Substitutions in a helical minibinder against a cyanobacterial phosphatase-like domain

The binder covered a largely hydrophobic helical surface, bordered by loops, a strand and charged side chains, on a beta-lactamase hydrolase-like protein phosphatase-like domain-containing protein from Cyanophyceae. All structures and effects on binding were computed by a prediction model, and none was measured.

Target sequence: MSLSIRNISDLISVAGQPDPNQFESLASQGFRSVINLRPYAEPGATAEDQHRIESLGLPYVHLPITYSEITPSVIDSAVQQVHSLPKPLLIYCKSSLRAILLSLFYEITYQYQTSRASAAK

Starting binder sequence: QEEEEEEEEEEEEEEAEEAVAEVADGGNPEEIRLLAEEFRAKGRYARSLLKDALKSAPPDGPPEAAAEAKLVERAFMTIARARMRRELEALAQ

Modelled complex:
Amino acid sequence: MSLSIRNISDLISVAGQPDPNQFESLASQGFRSVINLRPYAEPGATAEDQHRIESLGLPYVHLPITYSEITPSVIDSAVQQVHSLPKPLLIYCKSSLRAILLSLFYEITYQYQTSRASAAK
Amino acid sequence: QEEEEEEEEEEEEEEAEEAVAEVADGGNPEEIRLLAEEFRAKGRYARSLLKDALKSAPPDGPPEAAAEAKLVERAFMTIARARMRRELEALAQ
């Protein structure tokens, strides 16, 4: 089953869980960093993804988020992590939905702030 | 689906009006009006982003996928409103 990557913006893309063979294509597609949102206790999640991604020269951040733990403070912290990583950035989880949620908060935080800062000037 | 979107827009506007009303007792009317407009605009921006992001999901997928997407939508809007309230409360202080 091929990996379906959704481009949220020029900077952020999201996907569901890649198969082990799909990580190599991430570097060839131009991604500069990867965030994994799956807790290791989640069925099908594995810490071995880190080695595969880092062997391609890509920074990897494990940022586990479950639906029951999504709070404003967790999102604020996660958005700062997204901001700190080189782009284009891939965020993945099981079905991409958590990655979509985080990517949208990143967009709101930086796109909306830019609009307000421009208007204030 | 359209009815749900209209209900969600109405709920969002009601929450913005409640937040502004809480500040209105002690605030400058023109500043309060501008804050209310900002709340509404940011809410519409957030909902538009969410709607676009979820459009690609298969609409006839398994029931778990539809329930999961709705859970994500509710979590997103809940947190977005909480962040906007923090901004309003900070400006009112």

The starting design, which served as the first running best, met the target through its second and third helices. All substitutions below were made in the binder.

In the Lys42→Glu/Leu71→Phe/Arg86→Phe mutant, binding was predicted to be weaker than in the running best, which was retained. Lys42 had rested on target Tyr112, Leu71 on target Tyr67, and Arg86 had formed a salt bridge with target Asp76. Phenylalanine cannot supply that charge, but the mutant could not be placed reliably, leaving the cause uncertain.

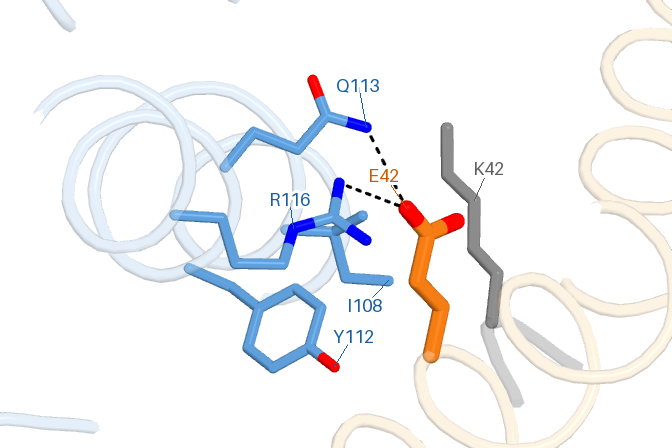
Lys42→Glu near target Ile108, Tyr112, Gln113 and Arg116, with the old side chain gray, the new one orange and target residues blue. The close-ups each come from a single predicted structure, whose polar contacts are dashed; the discussion ignores those that don't recur across predictions.

For Ala46→Leu/Ala53→Gln, the predicted change in binding was a large increase, making this the running best. Ala46 had only grazed target Ile108, whereas leucine packed against target Leu104. Gln53 exchanged a backbone hydrogen bond to target Arg6 for hydrogen bonds to target Ser96 and the Ser95 backbone, and lay against Leu97. The binder shifted, bringing its Phe39 onto target Phe105 and Ile108. Both longer side chains plausibly filled space that alanine had left empty.

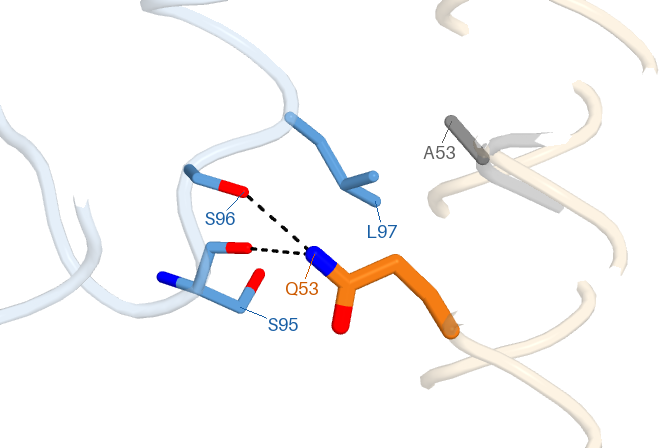
Ala53→Gln near target Ser95, Ser96 and Leu97, with the old binder superimposed on the new pose.

Following Ala75→Arg/Arg83→Glu, predicted binding was greatly reduced, and the mutant was discarded. Ala75 had sat against target Ile70, and Arg83 had hydrogen-bonded to target Thr109. No dependable arrangement emerged. Crowding at position 75 or repulsion between Glu83 and target Asp76 could have been responsible.

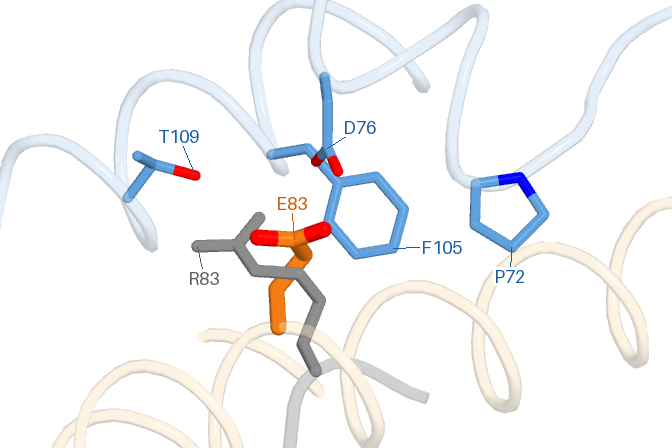
Arg83→Glu near target Pro72, Asp76, Phe105 and Thr109, with the mutant superimposed on the earlier pose.

The Gln53→Glu/Val72→Ile/Ala90→Arg mutant was compared with the running best, predicted to bind better, and adopted. Glu53 gave up the serine hydrogen bonds for a salt bridge with target Arg6. Ile72, one carbon larger than valine, kept target Tyr67, Leu97 and Leu101 and also reached Arg98. Position 90 made no lasting contact, so charge pairing and fuller packing were the likelier contributors.

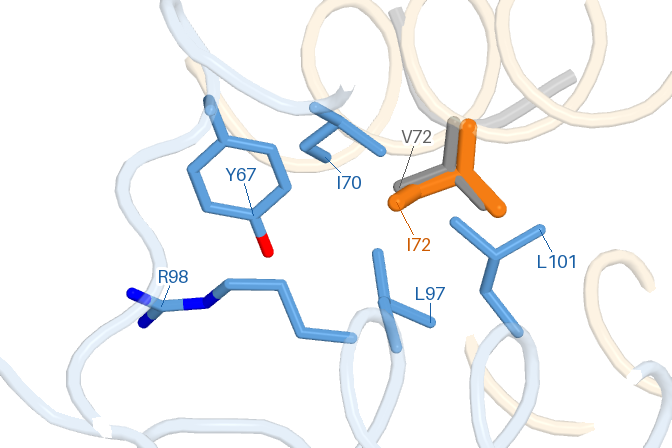
Val72→Ile near target Tyr67, Ile70, Leu97, Arg98 and Leu101.

In the Glu11→Gln/Leu49→Ala/Ala65→Trp mutant, predicted binding was about as strong as in the running best, which stayed in place. Ala49 kept target Arg6 but lost Ile100, while binder Tyr45 gained a hydrogen bond to that arginine. Trp65 lay on target Ser95, where alanine had only brushed Leu97, and position 11 remained outside the interface. Gains and losses may have cancelled.

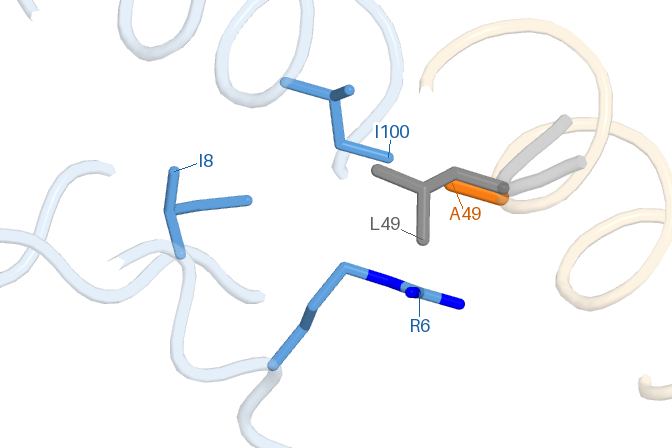
Leu49→Ala near target Arg6, Ile8 and Ile100.

For Phe39→Trp/Ile79→Tyr/Arg83→Glu, the predicted change was a large decrease, and the mutant was dropped. Trp39 kept target Ile108 but lost Phe105. Tyr79 lost target Thr71 and gained a hydrogen bond to Asp76. Glu83 held neither the salt bridge to target Asp76 nor the hydrogen bond to Thr109, a loss that the tyrosine apparently could not offset.

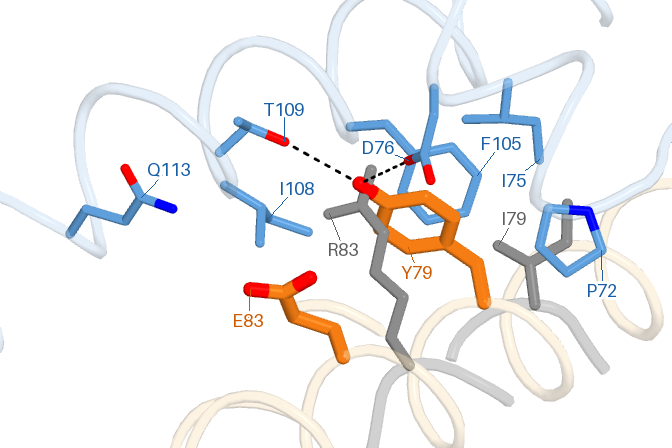
Ile79→Tyr and Arg83→Glu near target Pro72, Ile75, Asp76, Phe105 and Thr109.

Following Glu68→Ile/Ala80→Trp, predicted binding fell sharply, and neither substitution was kept. Ile68 added target Leu97 to its contact with Tyr67, and Trp80 reached target Ile108, where alanine had merely skimmed Phe105. However, binder Leu35 left target Tyr112 and binder Phe39 left target Phe105, suggesting that the bulky indole disturbed neighboring packing.

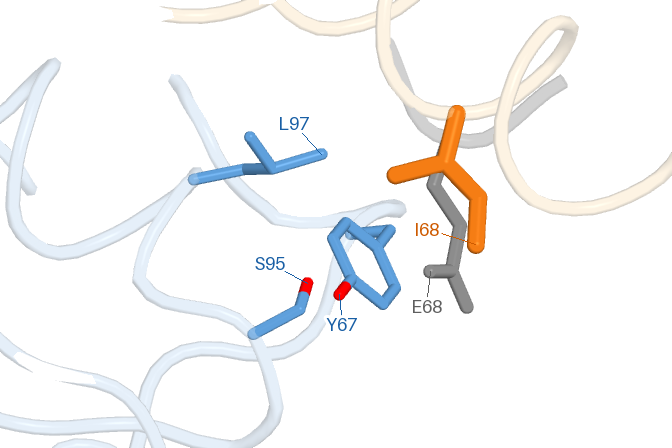
Glu68→Ile near target Tyr67, Ser95 and Leu97.

The Ser56→Lys/Glu68→Asn/Leu71→Ile mutant was judged better in predicted binding and became the running best. Asn68 and Ile71 both lay on target Tyr67, like their predecessors. Lys56 brought a positive charge close to target Arg6, normally an unfavorable arrangement, where serine had made no stable contact. The contacts did not explain the gain.

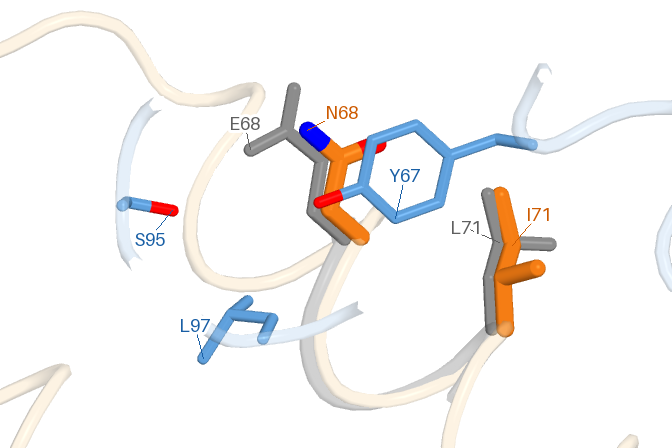
Glu68→Asn and Leu71→Ile near target Tyr67, Ser95 and Leu97.

In the Leu49→Ala/Ala65→Trp mutant, predicted binding roughly matched the running best, which was retained. Ala49 this time kept both target Arg6 and Ile100, and Trp65 again lay on target Ser95. Binder Tyr45 hydrogen-bonded to target Arg6 and packed on Ile8, but these additions brought no net benefit.

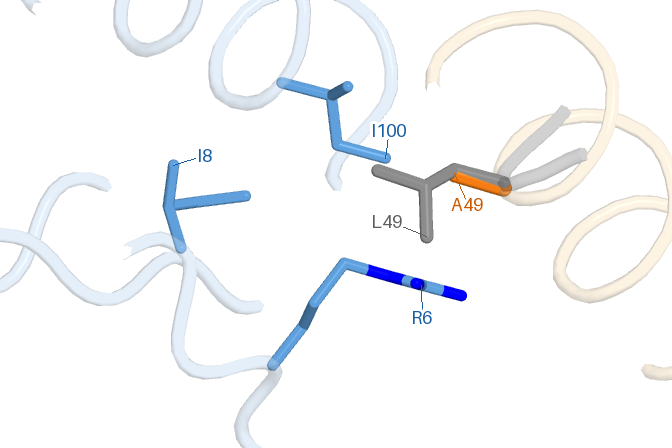
Leu49→Ala beside target Arg6, Ile8 and Ile100.

For Glu53→Met/Ile79→Trp/Arg83→Leu, the predicted change was a steep decline, and the mutant was set aside. Met53 kept target Leu97 but could not pair with Arg6, Trp79 lost target Thr71, and Leu83 lost both target Asp76 and Thr109. Replacing salt-bridging residues with hydrophobic ones that found no new partners probably accounted for much of the decline.

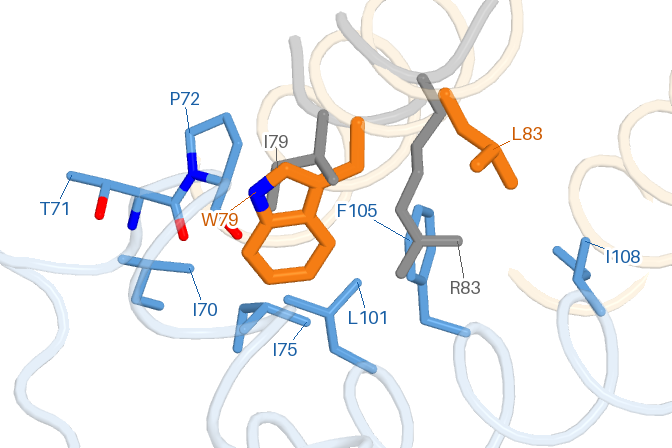
Ile79→Trp and Arg83→Leu near target Thr71, Pro72, Ile75 and Phe105.

Following Leu34→Gly/Asp52→Gln/Ile79→Leu, predicted binding was much reduced, and the running best stood. Leu34 and Asp52 had only grazed target Tyr112 and Arg6, respectively, while Ile79 had nestled among target Thr71, Pro72, Ile75 and Phe105. The mutant's placement was uncertain. Glycine may have destabilized the second helix, although its effect was not isolated.

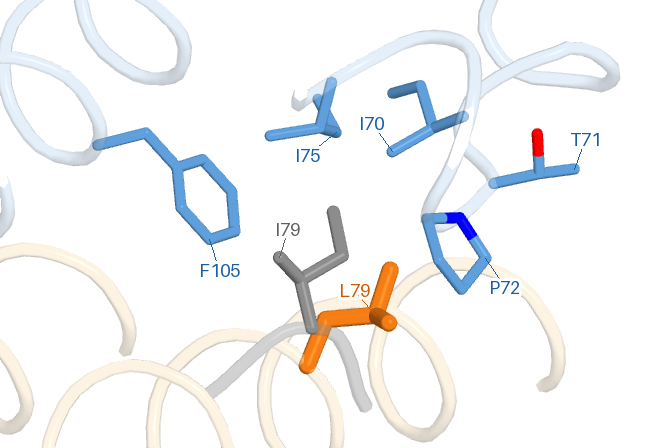
Ile79→Leu near target Ile70, Thr71, Pro72, Ile75 and Phe105.

The Glu38→Tyr/Phe39→Arg/Arg83→Phe mutant was judged far worse in predicted binding and was discarded. Tyr38 kept target Ile108 but lost Tyr112, and Arg39 abandoned target Phe105 and Ile108, a nonpolar patch ill suited to a charge. Phe83 packed against target Ile75, Asp76 and Phe105 but could not reproduce the polar bonds of arginine.

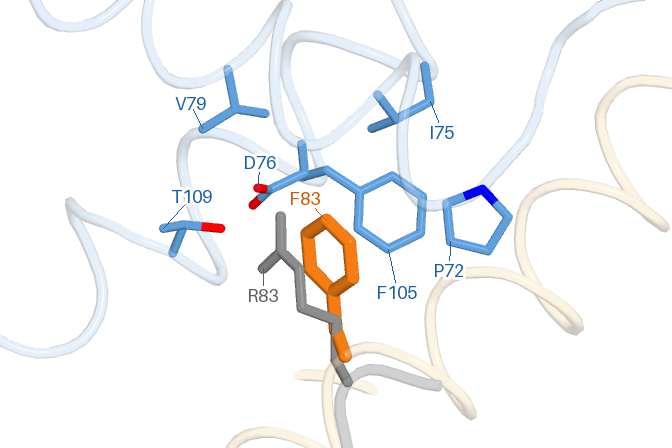
Arg83→Phe near target Pro72, Ile75, Asp76, Val79, Phe105 and Thr109.

In the Leu46→Ala/Ile71→Leu mutant, binding was predicted to be far weaker than in the running best, so both reversions were rejected. Ala46 scarcely reached target Leu104, and Leu71 slipped off target Tyr67. Binder Phe39 and Lys42 also lost packing that had first appeared alongside Leu46, consistent with that leucine helping to seat the second helix.

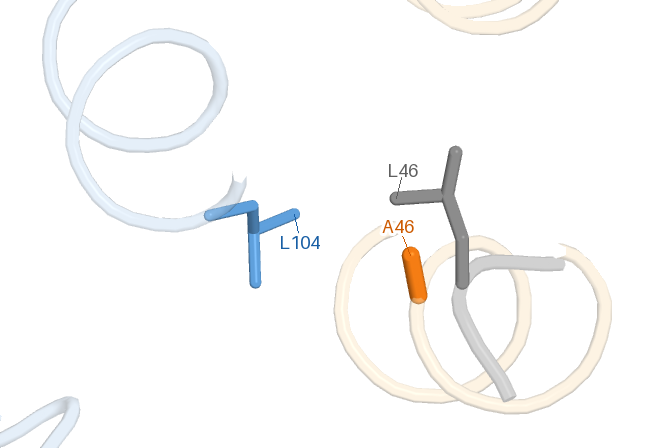
Leu46→Ala near target Leu104, with the old binder superimposed on the new pose.

For Lys42→Ile/Asp52→Leu/Ile79→Leu, essentially no change in binding was predicted, and the running best was retained. Ile42 added target Tyr112 to Leu104 and Ile108, Leu52 remained marginal at target Arg6, and Leu79 kept its partners and added target Leu101. Leucine thus seemed tolerated at position 79, pointing to Gly34 or Gln52 in the earlier decline.

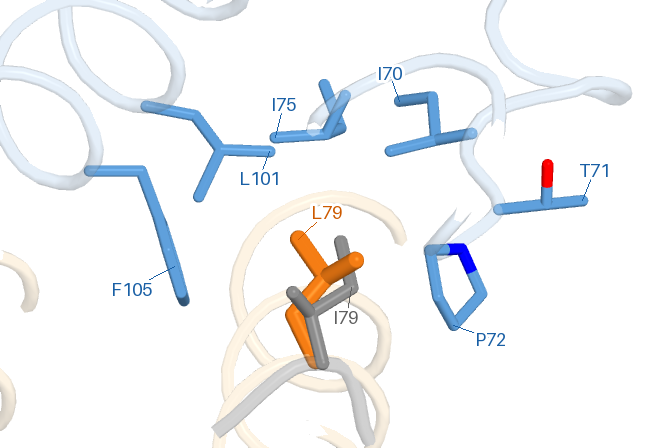
Ile79→Leu near target Ile70, Thr71, Pro72, Ile75, Leu101 and Phe105.

Following Leu49→Ala/Gly61→Asp/Ala67→Arg, predicted binding was enhanced, and all three were carried forward. Ala49 largely withdrew from target Arg6 and Ile100, apparently making room for binder Tyr45, which again engaged target Arg6 and Ile8. Asp61 and Arg67 made no lasting target contact. Because Ala49 had been neutral in other combinations, the gain could not be assigned to it alone.

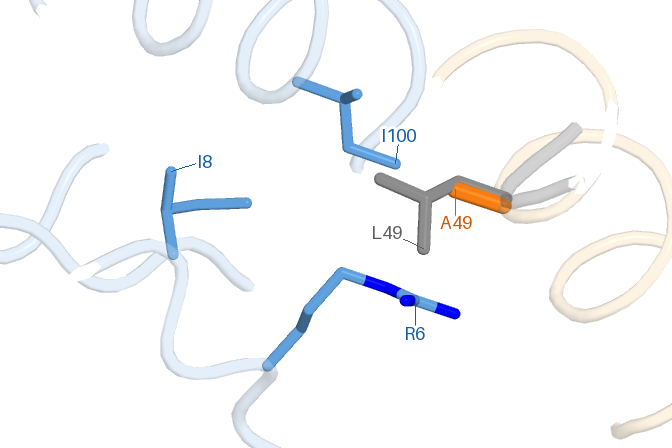
Leu49→Ala alongside target Arg6, Ile8 and Ile100.

The Phe76→Met/Ile79→Asn mutant was judged much worse in predicted binding and was dropped. Phe76 had spanned target Leu101, Phe105 and Ile108, whereas methionine reached only Phe105. Asn79 lost target Thr71 and set a polar amide against Pro72, Ile75 and Phe105. The binder shifted and its second helix lost packing, suggesting that this pair had anchored the interface.

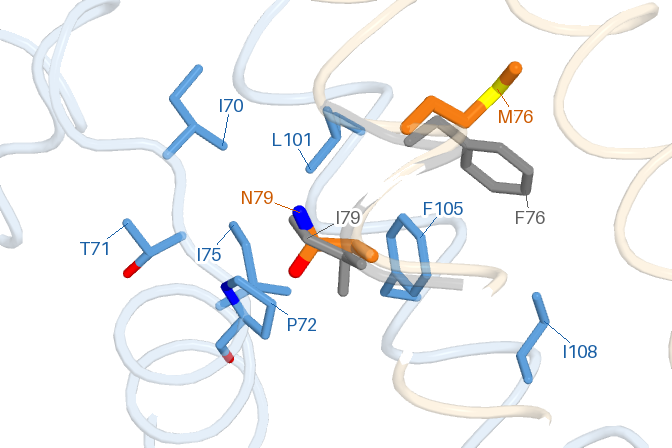
Phe76→Met and Ile79→Asn near target Thr71, Pro72, Ile75, Leu101, Phe105 and Ile108.

In the Glu38→Asn/Phe39→Val/Ala80→Ser mutant, predicted binding was comparable to the running best, which was kept. Asn38 traded packing on target Ile108 for a hydrogen bond to Gln111. Val39 retained target Ile108 but lost Phe105, which Ser80, like alanine, only brushed. An aromatic ring therefore seemed dispensable at position 39 in this combination.

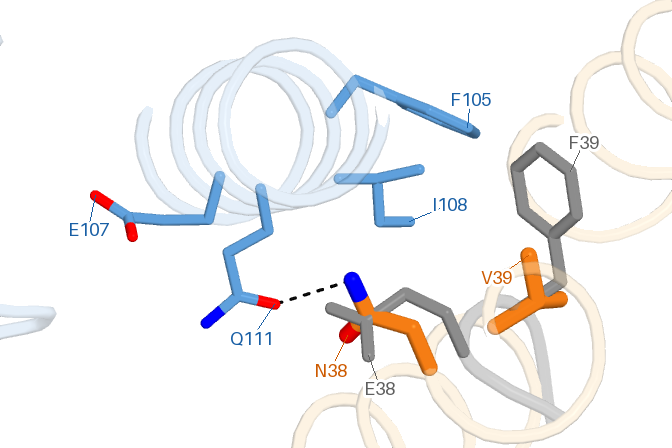
Glu38→Asn and Phe39→Val near target Phe105, Glu107, Ile108 and Gln111.

For Ala49→Ile/Ile72→Thr, the predicted change was a decrease, and neither was kept. Ile49 restored packing on target Arg6 and Ile100, but binder Tyr45 and Asp52 lost their polar bonds to that arginine. The smaller, polar Thr72 lost target Arg98 and only grazed Tyr67, Leu97 and Leu101. Either change could have contributed.

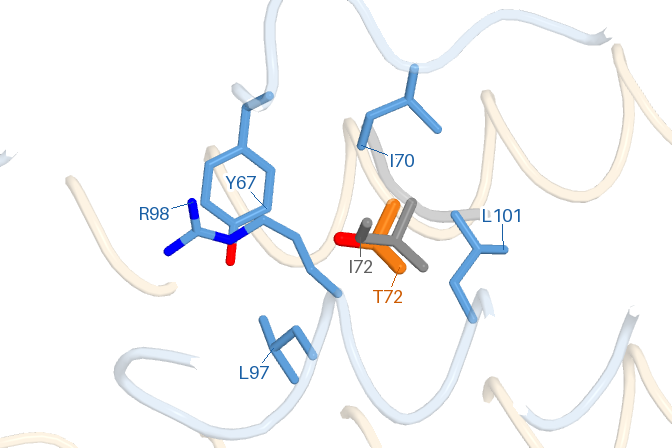
Ile72→Thr near target Tyr67, Ile70, Leu97, Arg98 and Leu101.

Following Ala49→Trp/Asn68→Val/Arg86→Tyr, predicted binding was greatly reduced, and the mutant was discarded. Trp49 pressed against target Arg6, Val14 and Ile100, Val68 stayed on target Tyr67, and Tyr86 forfeited the salt bridge to target Asp76. The binder shifted and its Tyr45 left target Ile8, so crowding may have compounded the lost charge pair.

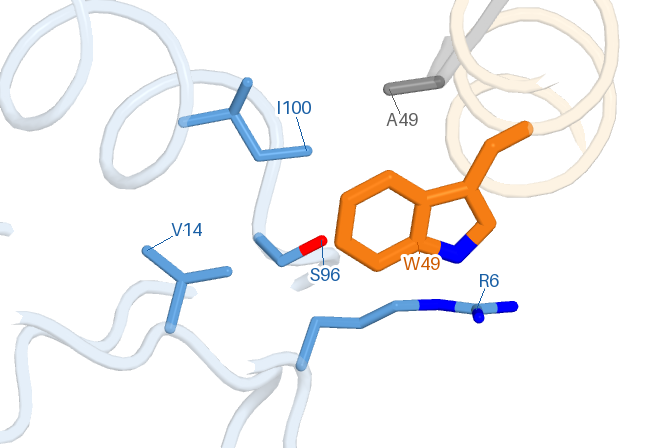
Ala49→Trp near target Arg6, Val14, Ser96 and Ile100.

The best design overall was the Leu49→Ala/Gly61→Asp/Ala67→Arg mutant, which also carried Leu46, Glu53, Lys56, Asn68, Ile71, Ile72 and Arg90. Its interface was modelled with confidence, and it was predicted to bind far better than the starting design.

Final binder sequence: QEEEEEEEEEEEEEEAEEAVAEVADGGNPEEIRLLAEEFRAKGRYLRSALKDELKKAPPDDPPEAARNAKIIERAFMTIARARMRRELERLAQ

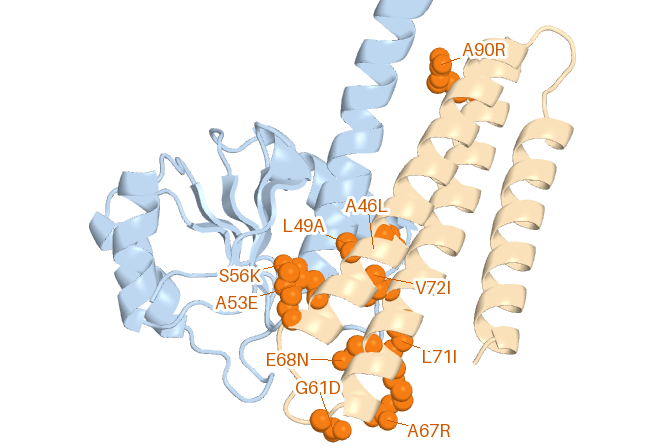
The final complex, with the target pale blue, the binder pale orange and side chains differing from the start as orange spheres.

With the caveat that substitutions were always tested in groups, the predictions favored a hydrophobic center. This comprised binder Leu46 on target Leu104, binder Ile72 against target Tyr67, Leu97 and Leu101, binder Phe76 across target Leu101, Phe105 and Ile108, and isoleucine or leucine at binder position 79 beside target Pro72 and Ile75. At the edges they favored complementary charge: binder Arg83 and Arg86 facing target Asp76, and binder Glu53 and Asp52 facing target Arg6, with a small residue at position 49 leaving room for binder Tyr45. Binder positions 38, 39 and 42 tolerated some variation. The predictions argued against replacing Arg83 or Arg86, shrinking positions 46, 72 or 76, placing aromatic or polar residues at 79, and introducing tryptophan at 49 or 80.